Designing a nanobody against a bacterial glutaredoxin family protein

The target, a bacterial glutaredoxin family protein: MLMLTLTLFHTDGCHLCEQAWALVEQAGLAGRTRRCDILDDADWLEAYRVRIPVVRDEAGRELGWPFTLAELQAWLAARE

The starting nanobody binder, numbered sequentially like the target: EVQLVESGGGLVQAGGSLRLSCVASGITLDDNNHAWYRQPPGNERDWVATIIGRLIFYADSVKGRFTVSRDNAKNTLYLQMNSLEPEDTATYYCWDQAHRIWGQGTLVTVSS

This is the structural model for those sequences.
């Protein structure tokens, strides 16, 4: 249960979400990041429809667009 | 420099229509997520609609009456407002998510 697990909240057709996923891949995190389409869950849609893409860790910390690769990496490093 | 400039507000009778424009400069609209918000007099800004790529989401209060569209040649986002009600009276703003900037707003007043 100490594995890093990230969630990318997204939806198909979201160009910024594709950019965020590319940064997740560049960071080497693709294998540890689940993509959740906000259209699949009413609570996700309400929470994120004006905010996607959003990366969330298992502790509930969120990183919202815009962010760079460096900002993603720094956000991850801030974990304890 | 990234700028958003709203226009098209004015006074209209209930049941009427207006089309608002949001002209973007320094960015291309079809590469970004945008939203319309409105601020009724004496109240907080309320979300109206969001455009994400091809997808458009509307607040329940405006669904079926308001339509967002984009003209890429003019780099302009539109808000077509039909069947206007006095409750729609507000300053309308467009929002650019990638740069976290607002336009200056355009006032819409709906009289009964």
């Amino acid at each position: 249960m100490l594995m890093l697990t990230l969630t990318l909240f997204h939806t198909d057709g979201c160009h910024l979400c594709e950019q965020a996923w590319a940064l997740v891949e560049q960071a080497g995190l693709a294998g540890r990041t689940r993509r959740c389409d906000i259209l699949d869950d009413a609570d996700w849609l309400e929470a994120y429809r004006v905010r996607i893409p959003v990366v969330r860790d298992e502790a509930g910390r969120e990183l919202g667009w815009p962010f760079t690769l460096a900002e993603l990496q720094a956000w991850l490093a801030a974990r304890e | 420099e990234v700028q958003l400039v709203e226009s098209g507000g004015g006074l209209v009778q209930a049941g009427g229509s207006l089309r608002l424009s949001c002209v973007a400069s320094g960015i291309t609209l079809d590469d970004n997520n945008h939203a319309w918000y409105r601020q009724p007099p004496g109240n907080e800004r309320d979300w109206v609609a969001t455009i994400i790529g091809r997808l458009i989401f509307y607040a329940d209060s405006v669904k079926g009456r308001f339509t967002v569209s984009r003209d890429n040649a003019k780099n302009t986002l539109y808000l077509q407002m039909n069947s206007l009600e006095p409750e729609d009276t507000a300053t309308y703003y467009c929002w650019d998510q990638a740069h976290r900037i607002w336009g200056q707003g355009t006032l819409v007043t709906v009289s009964s």

All structures and effects on binding described here are computed predictions, not measurements.

1. True or false: G53->I/Q97->P changes the starting design's predicted binding very little. False; it deteriorates sharply, and no reliable pose emerges. Binder G53 only grazes target G13, while Q97 hydrogen-bonds to the backbone of target R51 and I52. Proline cannot donate such bonds, and isoleucine may crowd position 53.

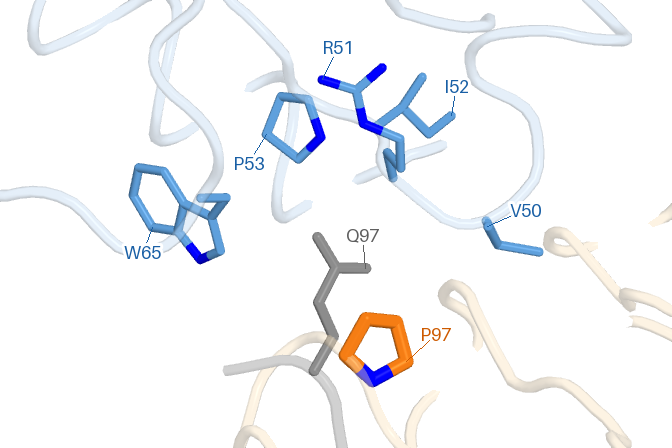
Q97->P near target R51 and I52, with the old side chain gray, the new one orange and target residues blue. The close-ups each come from a single predicted structure, whose polar contacts are dashed; the description keeps to bonds found in a majority of the models.

2. How would binding shift with G53->D/R54->S? It would probably not shift. Binder D53 packs against target G13 and H15 and hydrogen-bonds to H15, while position 54 makes no lasting contact either way. The new bonds bring no net gain, so the starting sequence remains the working design.

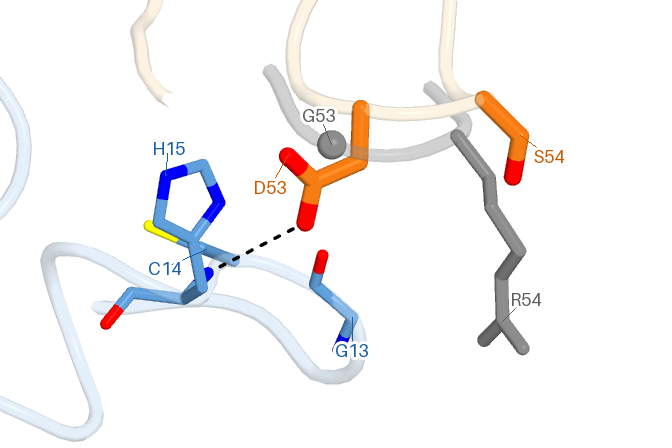
G53->D/R54->S near target G13, C14 and H15.

3. What does D31->E/L55->G do to the bound state? It is predicted to be destabilised, leaving the pose uncertain. In the working design, D31 brushes target H15 and L16, and L55 rests on target T11. Glycine removes that nonpolar side chain, though the longer acid at 31 could also matter.

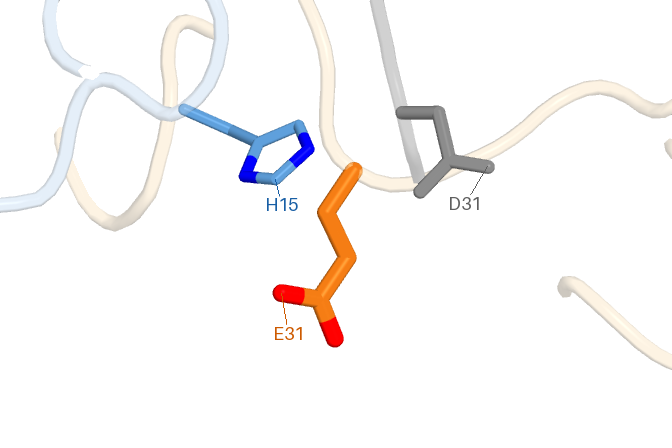
D31->E beside target H15, with the mutant laid onto the earlier pose.

4. How does N33->D/R100->G alter recognition of the target? Predicted recognition worsens greatly, with no dependable pose. Binder N33 lies against target L16 and hydrogen-bonds to the backbone of target I52, while binder R100 contacts target P66. Burying a charge at 33 may be costly, and glycine gives up the arginine's packing.

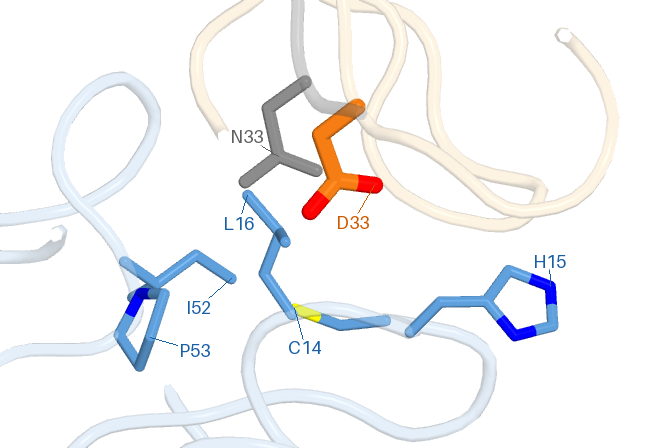
N33->D near target L16 and I52.

5. Does the N33->H/I52->V mutant lose or gain affinity? It is expected to lose affinity, and its placement is unresolved. Histidine may not reproduce the bond from binder N33 to the target backbone. Valine shortens binder I52, which sits against target C14 and I52, and so may loosen that packing.

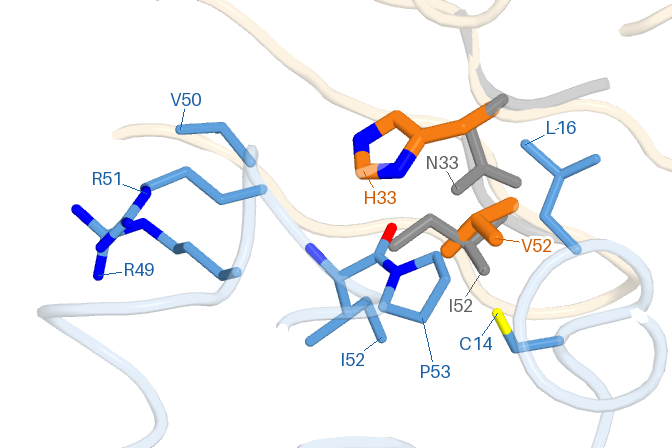
N33->H/I52->V near target C14, L16 and I52, overlaid on the earlier pose.

6. True or false: T50->M/G53->N hardly changes predicted binding. False; it deteriorates severely, without a trustworthy pose. Binder T50 lightly touches target R49 and V50, as G53 does target G13. Both replacements add bulk, but the similarly sized aspartate was tolerated at 53, so methionine is a plausible, unproven culprit.

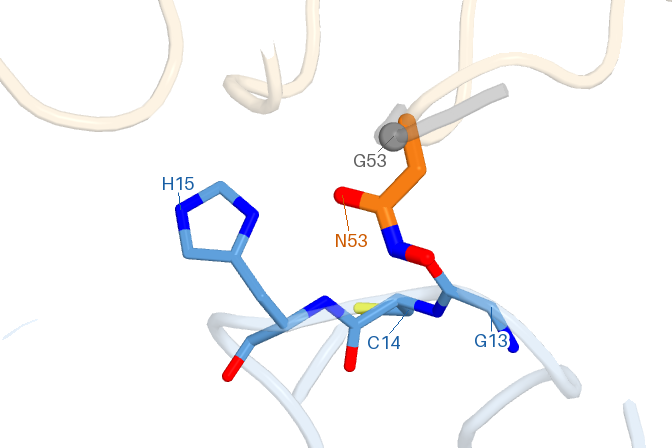
G53->N near target G13, C14 and H15.

7. How would binding shift with R54->S/F57->I? It would probably strengthen, making this mutant the working design. Binder F57 spans target L39 and L45, whereas I57 keeps only L45. Binder L55 now reaches target L39, and Q97 packs against target R51. S54 has no stable contact, so the smaller hydrophobe at 57 may let its neighbours settle, although neither replacement is tested alone.

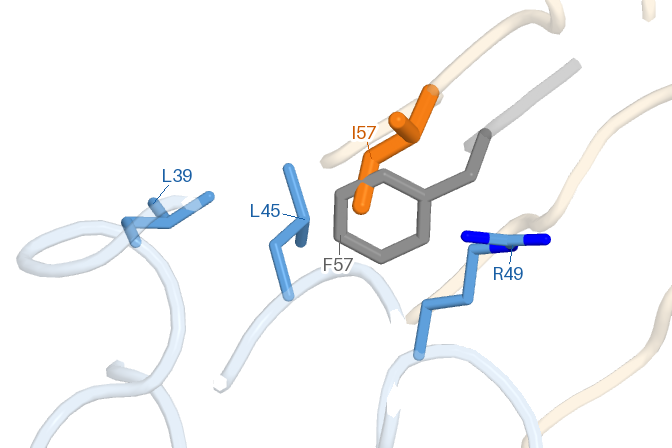
F57->I near target L39, L45 and R49.

8. How does N32->M/N33->I affect the bound state? It is destabilised in the model. Binder M32 loses a faint contact with target L16, and I33 keeps its L16 packing but cannot form asparagine's bond to target I52. The pose moves: binder T50 gains a bond to the target R49 backbone, but L55 leaves target L39 and Q97 lets go of target R51.

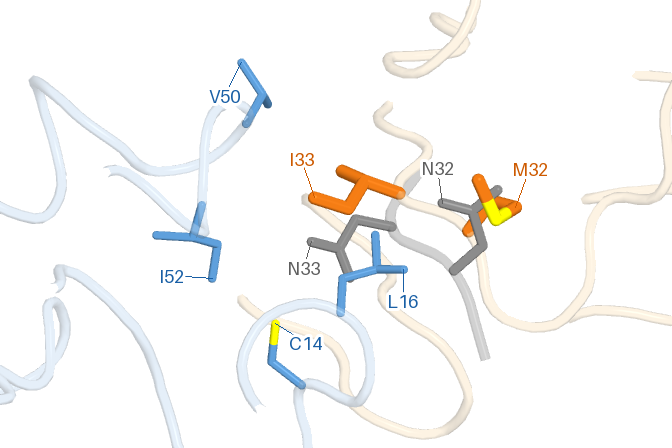
N32->M/N33->I near target L16, V50 and I52.

9. How does D31->L alter recognition? Predicted recognition improves, and the replacement is carried forward. Both binder side chains pack against target H15. Leucine may offer the histidine ring a better nonpolar surface in this pose, but the contacts themselves do not explain the gain.

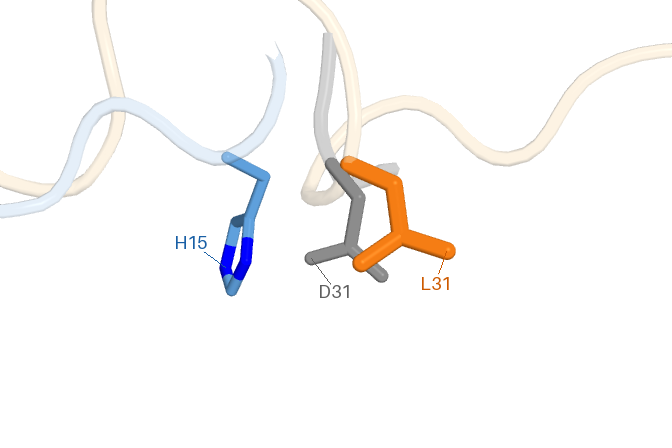
D31->L beside target H15.

10. Does L55->A/Q97->R lose or gain affinity relative to the working design? It is predicted to lose a great deal. Binder A55 still touches target L39. R97 bonds to the backbone of target R51 and W65, giving up glutamine's bond to target I52 and its packing on R51. The longer side chain may sit poorly in these surroundings.

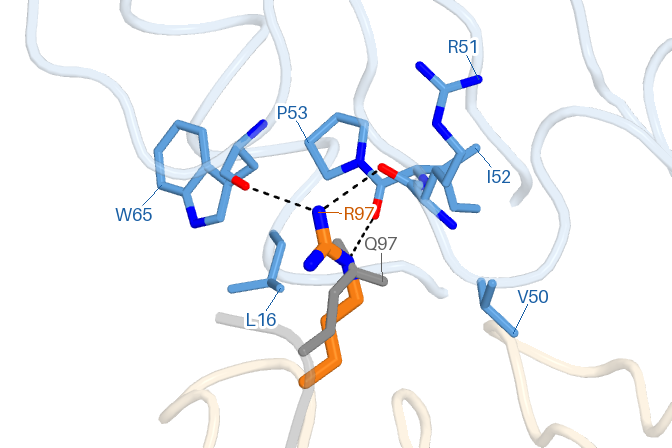
Q97->R near target R51, I52 and W65.

11. True or false: N33->L/L55->A/Q97->R leaves the working design's predicted binding much the same. False; it improves, and all three are kept. Binder L33 packs against target V50, replacing asparagine's contacts with L16 and I52, and R97 bonds to the backbone of target V50, R51 and I52. Binder A55 moves from target L39 to G13 and C14, and both it and S54 form backbone bonds with G13. Binder T50 bonds to the target R49 backbone and binder I52 gains target L16, although I57 leaves target L45. Only L33 distinguishes this mutant from the previous one, so leucine makes the difference in this combination, perhaps by freeing the target backbone for arginine.

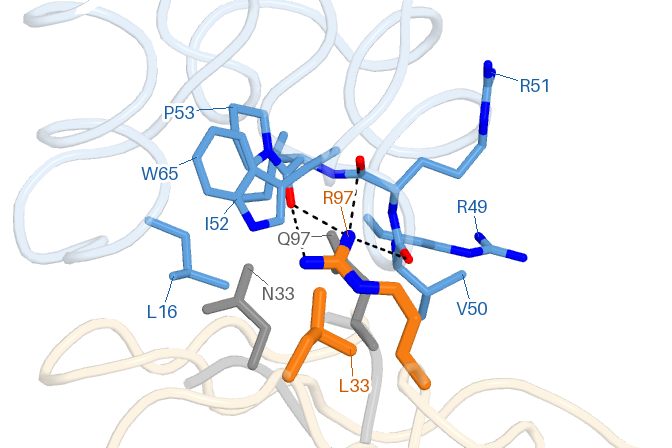
N33->L/Q97->R near target V50, R51 and I52.

12. How would binding shift with L31->D/H99->N? It would probably strengthen, and the working design takes both. Binder position 31 now only skims target H15 and L16 with either residue, and 99 makes no persistent contact. Binder A55 loses its bond to target G13 and its packing on C14, and I57 loses a contact with target T11. These changes do not account for the improvement.

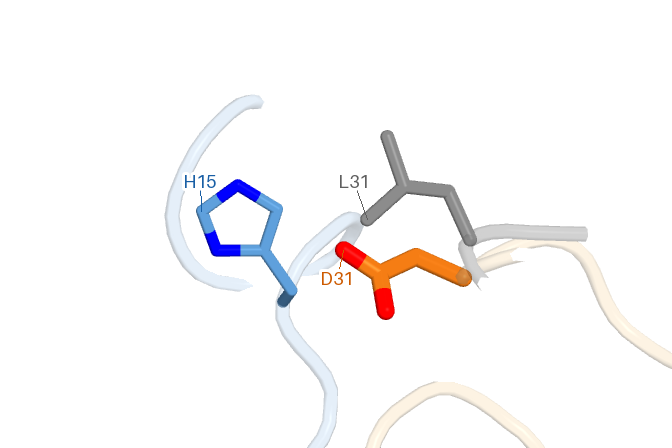
L31->D beside target H15.

13. What is the impact of L33->E/R97->D on the bound state? It is predicted to be strongly destabilised, with no credible pose. Glutamate puts a charge where binder L33 meets the nonpolar target V50. Aspartate is short and cannot donate the hydrogen bonds that binder R97 makes to the backbone of target V50, R51 and I52.

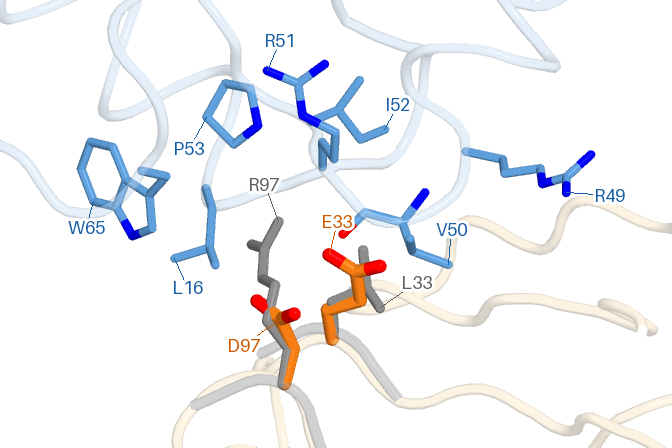
L33->E/R97->D near target V50, R51 and I52, superimposed on the earlier pose.

14. How does G53->R alter recognition? Predicted recognition worsens markedly. Binder R53 packs against target H15, and A55 regains its G13 bond and C14 contact, but S54 loses its backbone bond to target G13. Since aspartate was tolerated here earlier, arginine's length or positive charge may be what unsettles the loop.

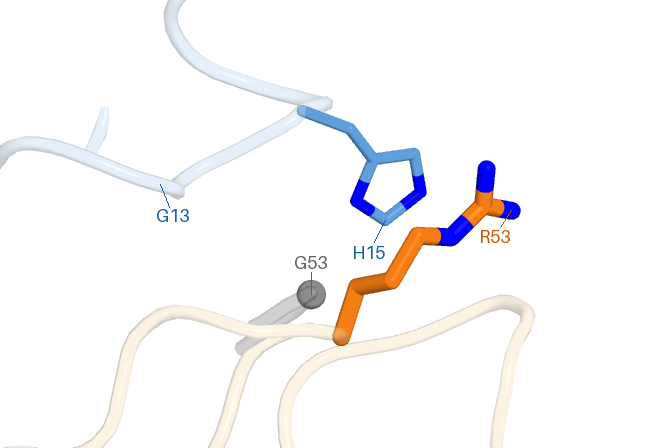
G53->R near target G13 and H15.

15. Does the N32->G/R100->N mutant lose or gain affinity? It is expected to gain, and becomes the working design. Binder G32 lightly touches target H15 and L16, where asparagine brushed only L16. Position 100 has no regular contact in either design. Glycine may relax the loop, but the contacts offer no clear explanation.

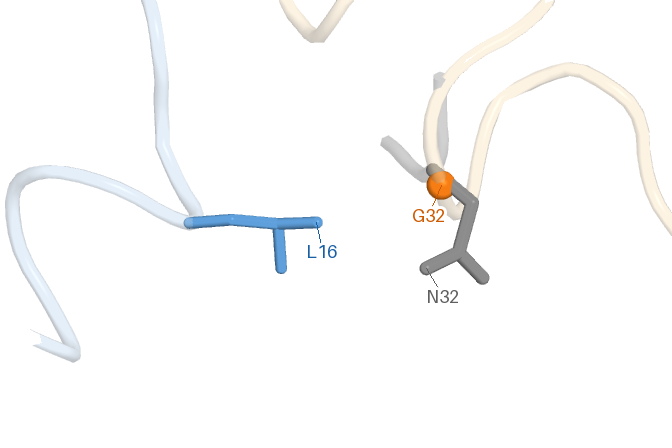
N32->G beside target L16.

16. True or false: L33->R/A55->I/W95->Y has little effect on predicted binding. False; it deteriorates sharply, and the pose cannot be trusted. Binder L33 and W95 both lie against target V50, and A55 against target G13. Arginine brings charge to a nonpolar contact, tyrosine offers a smaller ring, and isoleucine may crowd G13; any could contribute.

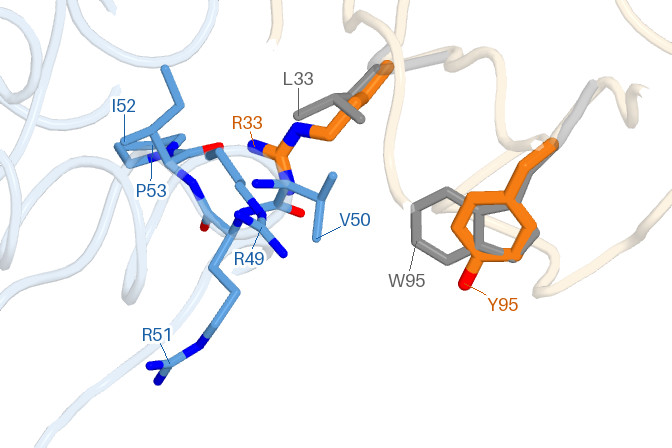
L33->R/W95->Y near target V50, laid onto the earlier pose.

The best design overall is mutant 15, with a confidently modelled interface and far better predicted binding than the start: EVQLVESGGGLVQAGGSLRLSCVASGITLDDGLHAWYRQPPGNERDWVATIIGSAIIYADSVKGRFTVSRDNAKNTLYLQMNSLEPEDTATYYCWDRANNIWGQGTLVTVSS

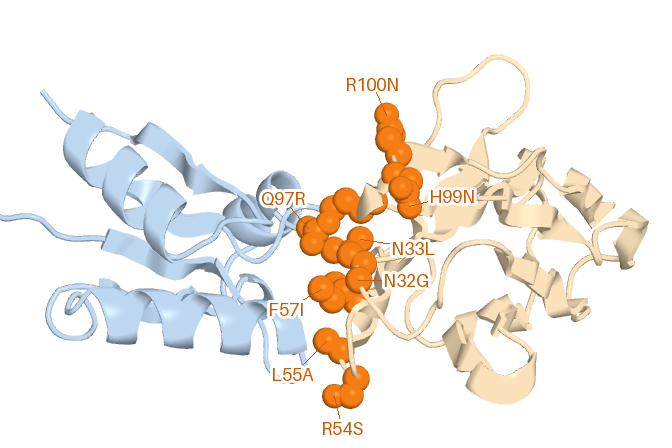
The final complex, with the target pale blue, the binder pale orange and side chains that differ from the start as orange spheres.

The predictions favor a binder that pairs nonpolar packing with hydrogen bonds to the target's loop backbone. Target V50 is covered by binder L33 and W95, while binder R97 bonds to the backbone of target V50, R51 and I52. That arginine is favored when leucine, rather than asparagine, occupies 33. Binder W47 packs against target R49, and T50 bonds to its backbone. At target G13, small residues suit the final pose, with binder S54 hydrogen-bonding and A55 packing. Medium-sized hydrophobes complete the interface: binder I52 against target C14 and L16, and binder I57 against target L39.

The clearest thing to avoid is arginine at binder position 53. Charged residues at 33, and proline or aspartate at 97, also appear only in mutants with much poorer predicted binding, though always alongside other replacements.